An exposed β-sheet poses a mixed chemical problem: its edges offer backbone groups that need hydrogen-bond partners, while its face carries nonpolar side chains that a binder must cover without stranding the charges beside them. The site considered here, on a DUF1330 domain-containing protein from Myxococcota, consisted mostly of strands and set valines and leucines next to arginine and glutamate.

Target sequence: MRRMTIVRLVGLQVTDESSYAEYRRLMAPLLEREGGSFGVDVRVSEVLRPSGKRINRLFTLEFPDEAALDRFFGDEAYRAIREAHFAPAVVETHILGVLTATP

The starting design, an 84-residue minibinder: MSSKKAELFLVKNEEGDFVLYIVFLKEGDDFFLLGTILVPKDKDKEKIAEAFKEMFEEAKEEYPDIEFDEEELEEVIEEVVEEQ

Backbone model:
Amino acid sequence: MRRMTIVRLVGLQVTDESSYAEYRRLMAPLLEREGGSFGVDVRVSEVLRPSGKRINRLFTLEFPDEAALDRFFGDEAYRAIREAHFAPAVVETHILGVLTATP
Amino acid sequence: MSSKKAELFLVKNEEGDFVLYIVFLKEGDDFFLLGTILVPKDKDKEKIAEAFKEMFEEAKEEYPDIEFDEEELEEVIEEVVEEQ
């Protein structure tokens, strides 16, 4: 029986690692509150395929359902943290779509 | 309507391990993750190829309405072989 989970694959080009680390620290409890989690979290040394993507950090964000995802990204506290710490740290973002699986 | 086609995304992490992501691209840069696998760099090339093929076949079974390109998988495998 397949769970209804939402997986967002995210690739970033991080240029200010301390600011990005602060973003991750501050957003983590908000993510956990919605039942979200990180998966497959890697520091990327090279993108072999497709070439030309500027990504040095790649991870999944997992949510129990779309409502949890919407609440997390729509939260004003999260948006303030993102503006303060994420936006100045990241020059490229590849927010990859939402995957839903049903039995 | 146009067919849905999976694409392969291959990276090396900072330890040199290979990570394959099988994705479905939507309009723009939105992706859906169909499968992923990390294979340590110290595995021999045949085992890396086997791991990639197993993940690819699992994704095909799970998403029968998405087109998977066998030629692209072979190109990915060749790229890993050439990196060694």

All structures and outcomes described here were computed predictions, and binding was never measured.

At the outset, the binder's first strand ran along target residues 43 to 49, paired through the backbones of binder Leu10, Lys12 and Glu14. The second and third strands laid Tyr21, Phe31 and Leu33 against nonpolar target side chains, and Glu72 and Glu75 of the second helix formed salt bridges with target Arg49. Each variant was made from the best design so far, called the baseline, and compared with it.

It would seem that Y63L, in a binder loop, left predicted affinity where it was. Neither tyrosine nor leucine made lasting contact with the target. The binder shifted, bringing its Leu33 onto target Leu99 while giving up some packing on target Leu48 and Arg49, and the substitution was not kept.

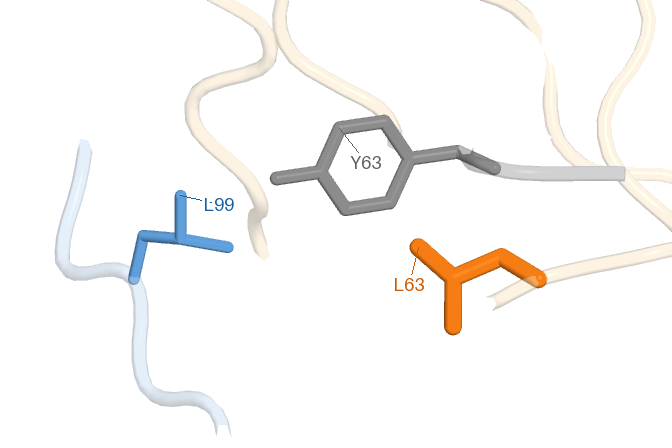
Y63L with target Leu99; in close-ups the old side chain is gray, the new one orange and target residues blue. Only one of the repeated predictions is pictured each time, with dashes for its possible hydrogen bonds; the description keeps to bonds found in a majority of the models.

The computed affinity of the E14D variant was seemingly about that of the baseline. Aspartate retained both the backbone hydrogen bond and the packing that this first-strand position made with target Arg43. Main-chain pairing need not depend on side-chain length, which may explain the tolerance. Glu14 stayed.

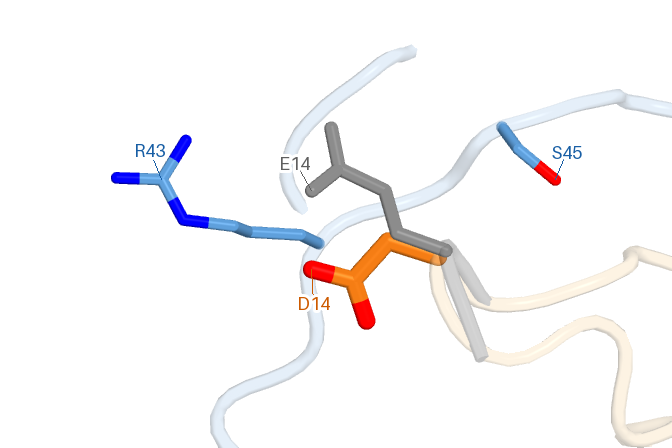
E14D with target Arg43 and Ser45.

Relative to the baseline, E79P was predicted to bind about the same. The glutamate, in the second helix, had only grazed target Leu48 and Arg49, and proline made no regular contact. Proline tends to disturb helices, and the pose did move, taking binder Glu83 off target Leu48, but without evident cost. The baseline stood.

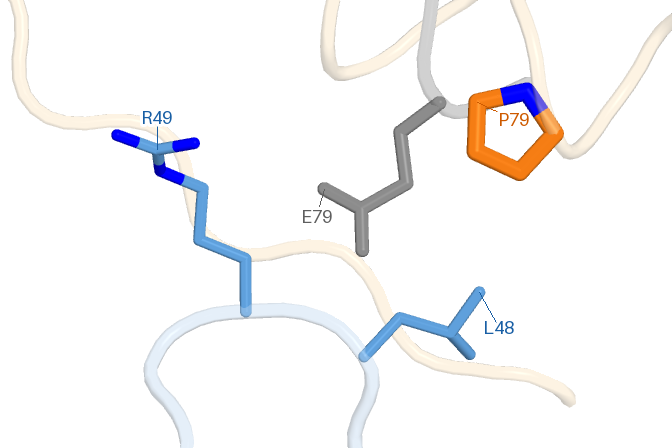
E79P with target Leu48 and Arg49.

Carrying L34A, the binder formed a modelled interaction that roughly matched the baseline's. This third-strand position did not engage the target with either side chain. Nearby, binder Phe31 gained a backbone hydrogen bond with target Val98, but no net benefit followed and Leu34 was retained.

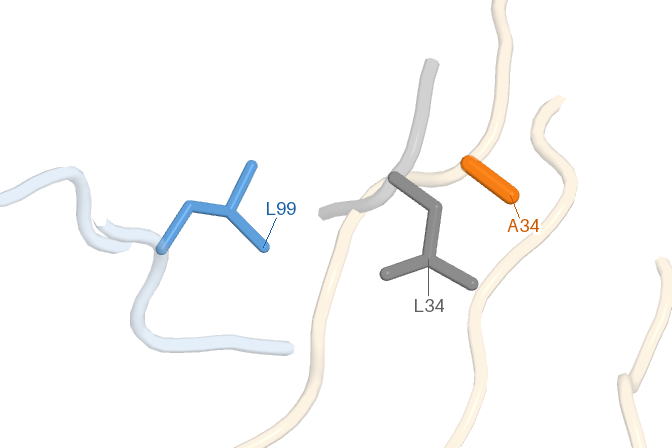
L34A with target Leu99.

F31I, on the same strand, also appeared to leave predicted affinity unchanged. Phenylalanine had rested on target Leu96, whereas isoleucine rested on target Leu99. One nonpolar contact plausibly paid for the loss of the other, and the substitution was set aside.

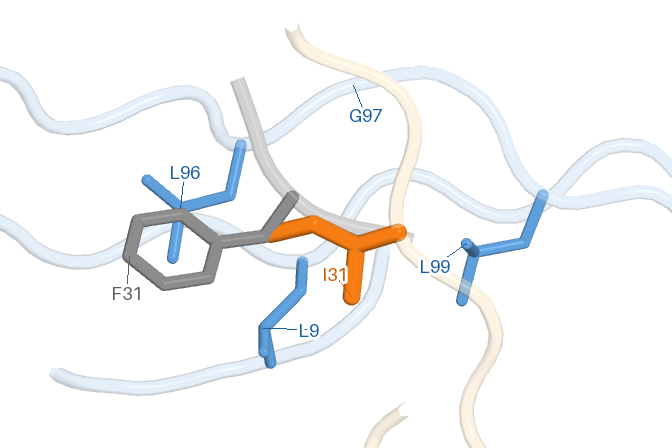
F31I with target Leu9, Leu96, Gly97 and Leu99.

For the F9L variant, computed affinity was higher than the baseline's. In the binder's first strand, phenylalanine had lain against Pro50 in a target loop; leucine instead met Leu58 in a target strand. The smaller, branched side chain may have fitted the aliphatic sheet face better than a flat ring. F9L entered the baseline.

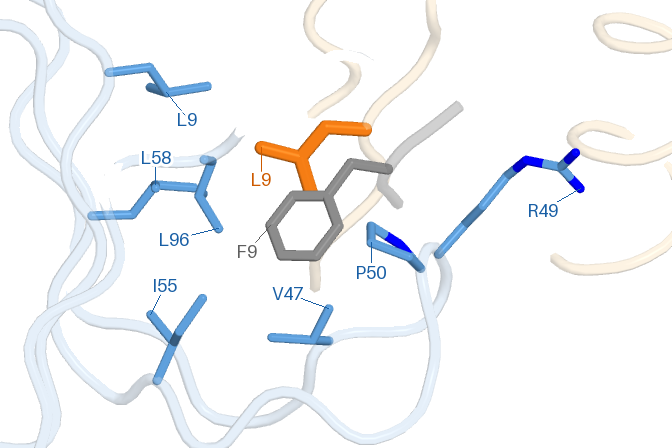
F9L with target residues including Val47, Pro50, Ile55 and Leu58.

Against this new baseline, V80A was expected to bind worse. Val80, in the second helix, had no persistent target contact, and alanine only brushed target Leu48. Yet the pose changed: binder Tyr21 left target Val40 and Leu58, and binder Glu83 left target Leu48. Valine may therefore have supported the interface indirectly, through the binder's own packing, and it was kept.

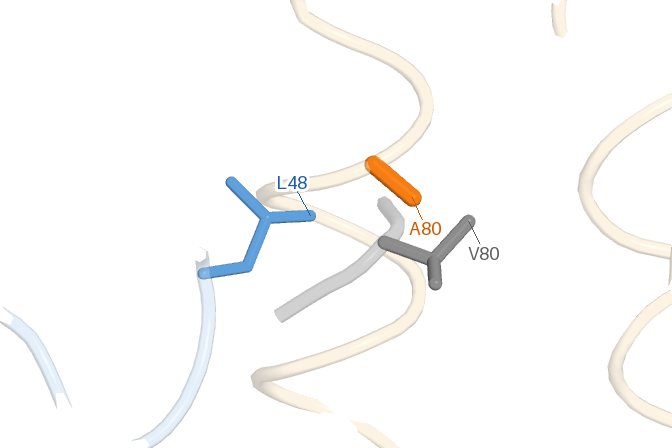
V80A with target Leu48.

With E83H, the modelled interaction was about as strong as the baseline's. Glu83, late in the second helix, had placed its negative charge near target Glu46. Histidine hydrogen-bonded to that residue and still lay against target Leu48. Relieving the repulsion apparently mattered little, perhaps because water already screened it, and the baseline was unchanged.

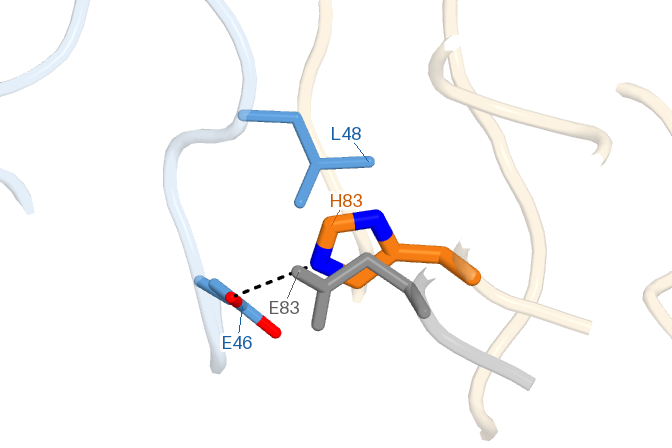
E83H with target Glu46 and Leu48.

It would seem that L8D and E79L together left predicted affinity lower. In the first strand, Asp8 formed a salt bridge with target Arg49, which leucine had scarcely reached, while helix position 79 moved its packing from target Leu48 to Arg49. As the binder shifted, it gained packing elsewhere but lost the contact of its Leu9 with target Leu58, along with hydrogen bonds to target Arg43 and Ser45. Those losses may have outweighed the new ion pair, although neither substitution could be blamed alone. Both were discarded.

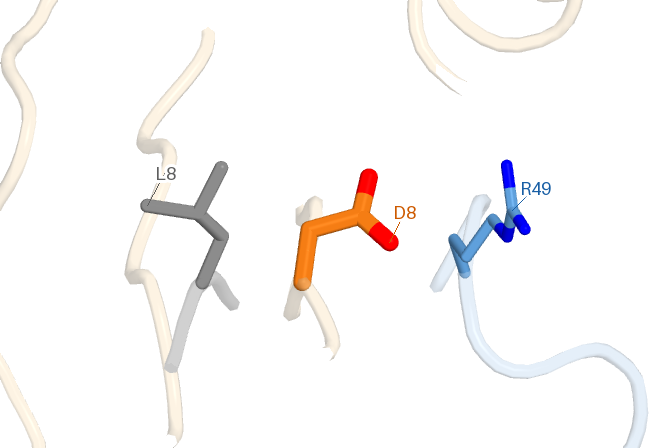
L8D with target Arg49.

The F24Y variant's predicted affinity, compared with the baseline's, was far higher. Phe24, in the second strand, had made no sustained target contact, but in a shifted pose tyrosine settled on target Leu9. Binder Leu8 now leaned on target Arg49, and binder Asn13 packed against target Arg43 and hydrogen-bonded to its backbone. Earlier hydrogen bonds to target Arg43 and Ser45 disappeared, as did the contact of binder Leu9 with target Leu58. The added hydroxyl had no evident hydrogen-bond partner on the target, so the gain probably reflected the reseating as a whole. F24Y was carried forward.

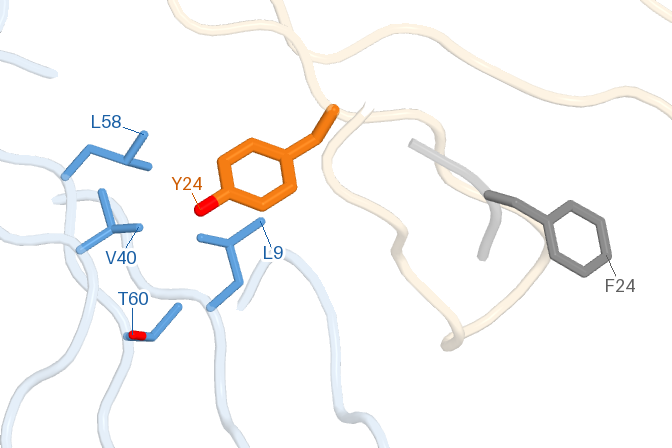
F24Y with target Leu9, Val40, Leu58 and Thr60, the old binder superimposed on the new pose.

Relative to that baseline, E83S was predicted to bind much the same. Serine removed the like charge beside target Glu46 and only skimmed that residue and Leu48. Binder Val80 came onto target Leu48, while binder Glu14 lost a hydrogen bond to target Ser45. Again, neutralizing this position brought no advantage, and Glu83 remained.

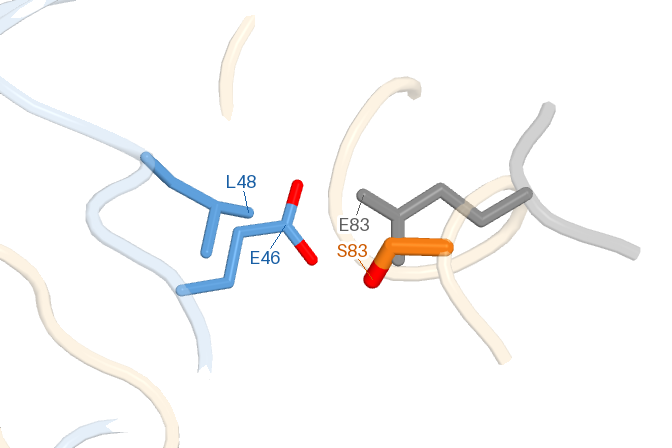
E83S with target Glu46 and Leu48.

Carrying F31M, the binder made a computed interaction comparable to the baseline's. By now Phe31 covered a broad target patch comprising Val7, Leu9, Thr60 and Gly97 through Leu99. Methionine gave up Val7 and Thr60 but reached target Leu96, and its backbone paired with target Val98 and Thr100. A flexible nonpolar chain seemed able to stand in for the ring without improving on it, so Phe31 stayed.

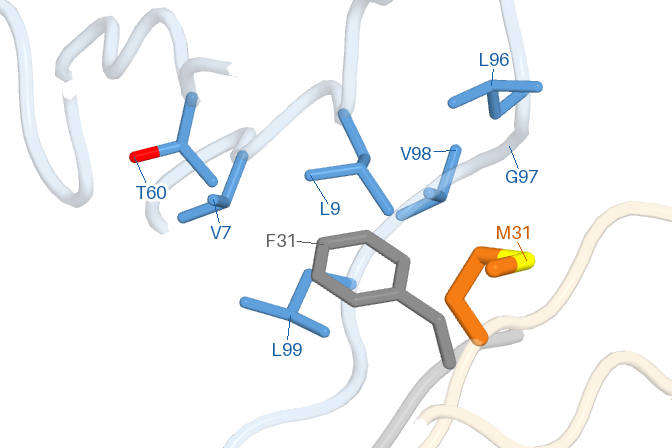
F31M with target Val7, Leu9, Thr60 and Leu96 through Leu99.

K26M appeared to leave predicted affinity far lower. Lys26, in the second strand, had donated a hydrogen bond to the backbone of target Leu96; methionine could not, and found no stable contact. The binder moved, its Asn13 and Glu14 reverting to their earlier hydrogen bonds and its Leu8 leaving target Arg49. The substitution may thus have partly undone the seating that came with F24Y, and it was rejected.

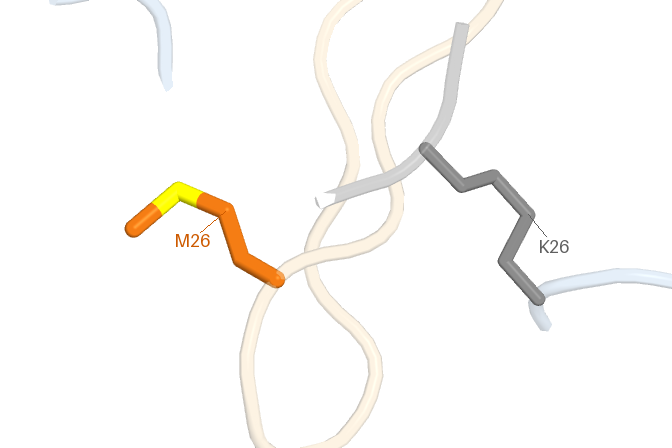
K26M, with the old binder superimposed on the new pose and no target residue near enough to draw.

For the variant combining L10V and K26L, computed affinity was higher than the baseline's. Val10 preserved the first strand's backbone pairing with target Leu48 and Arg49 and extended its packing from Leu48 to Arg49. Leu26 lost the lysine's hydrogen bond and only lightly met target Leu9 and Leu96. Elsewhere, binder Leu9 regained target Leu58, and binder Glu72 packed against target Arg49 as binder Leu8 withdrew. The lysine's bond was evidently dispensable here, so its loss may not fully explain K26M. Both substitutions joined the baseline, their separate contributions unknown.

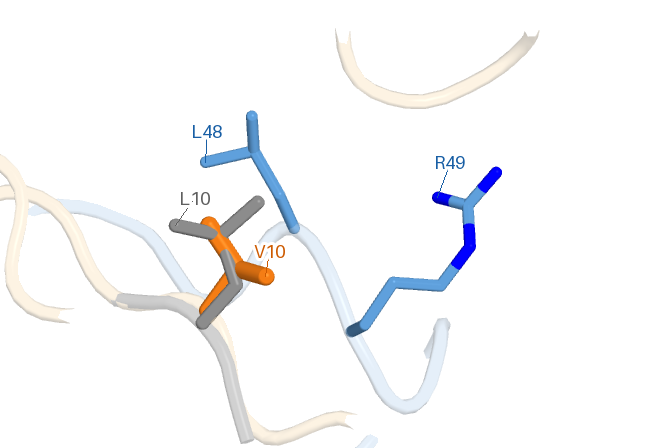
L10V with target Leu48 and Arg49.

On its own, E79L was expected to bind about as well as this baseline. The helix residue exchanged a salt bridge with target Arg49 for nonpolar contact with target Leu48, apparently an even trade, and Glu79 was retained. This cast suspicion on L8D in the earlier pair, although the baseline had since changed.

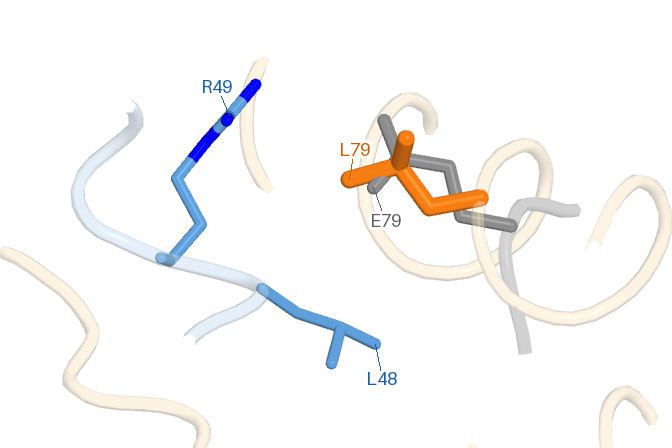
E79L with target Leu48 and Arg49.

Carrying L9R and E72R, the binder was predicted to interact far more weakly than the baseline. Binder Leu9 had rested on target Leu58, and binder Glu72 had paired with target Arg49. The variant could not be placed reliably on the target, so its contacts were unknown. A charge in the nonpolar patch, repulsion from Arg49, or both could have been responsible. Neither substitution was kept.

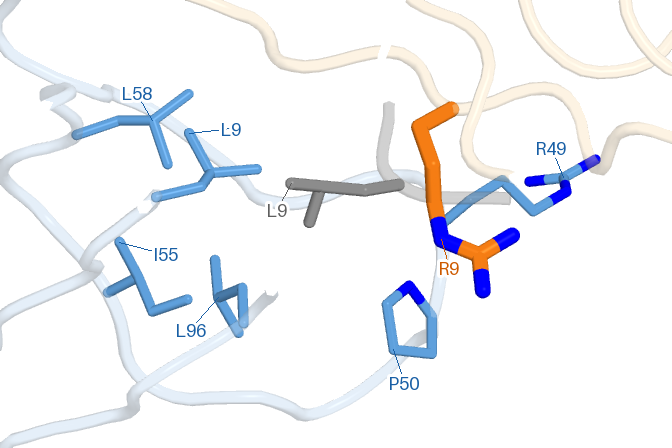
L9R with target residues including Leu9, Arg49, Ile55 and Leu58.

It would seem that D29G, in the loop before the third strand, left modelled affinity much lower. Glycine preserved the backbone hydrogen bond with target Val98, so the local contact did not explain the result. Farther away, binder Tyr24 lost target Leu9, binder Ile22 lost target Val42, and the first strand's hydrogen bonds rearranged. Glycine's flexibility may have loosened the loop that positioned the adjoining strands. Asp29 stayed.

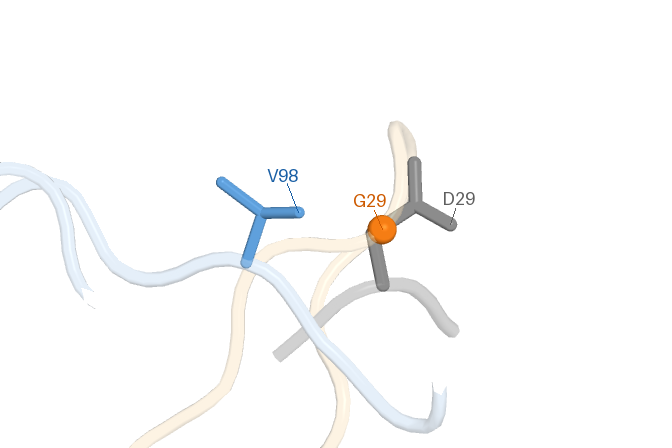
D29G with target Val98.

The Q84N variant's predicted affinity was seemingly the same as the baseline's. Neither amide at the binder's C-terminus held on to the target. Binder Val11 lost contact with target Leu58 without apparent penalty, and the substitution was not adopted.

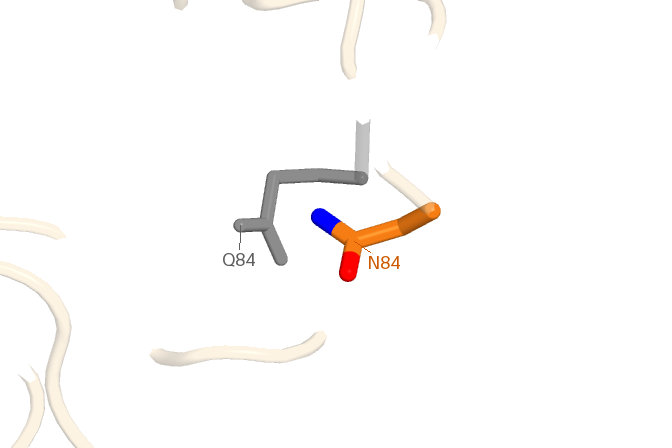
Q84N, with no target residue near enough to draw.

The best design overall carried F9L, L10V, F24Y and K26L. Its interface was modelled with confidence, and it was predicted to bind far better than the starting design.

Final sequence: MSSKKAELLVVKNEEGDFVLYIVYLLEGDDFFLLGTILVPKDKDKEKIAEAFKEMFEEAKEEYPDIEFDEEELEEVIEEVVEEQ

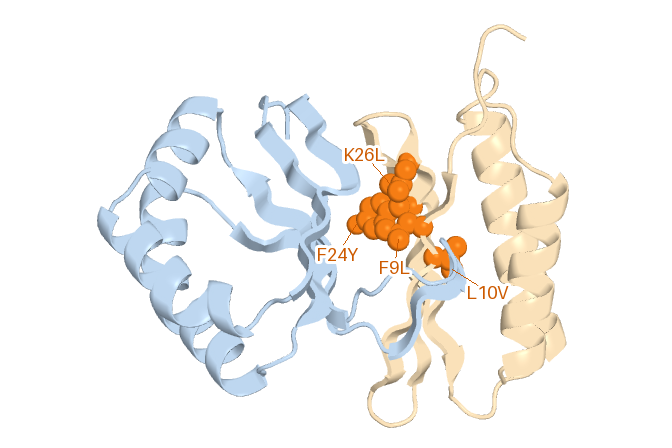
The final complex, with the target pale blue, the binder pale orange and side chains that differ from the start as orange spheres.

For this target, the predictions favored backbone pairing at two places: binder Val10 and Lys12 along target Ser45 to Arg49, and binder Asp29 at target Val98. Between them they favored nonpolar cover, with aliphatic side chains at binder positions 9 and 11 against target Leu58, tyrosine at 24 against target Leu9 and Leu58, and a sizeable hydrophobic residue, phenylalanine or methionine, at 31. Binder glutamates at 72, 75 and 79 complemented target Arg49, though leucine served equally at 79, and neutralizing position 83 added nothing.

The predictions disfavored alanine at binder position 80, glycine at 29 and methionine at 26, each of which disturbed contacts elsewhere, as well as the pairs L8D with E79L and L9R with E72R. On the whole, they favored keeping the binder's strands seated on the nonpolar face over adding an isolated hydrogen bond or salt bridge.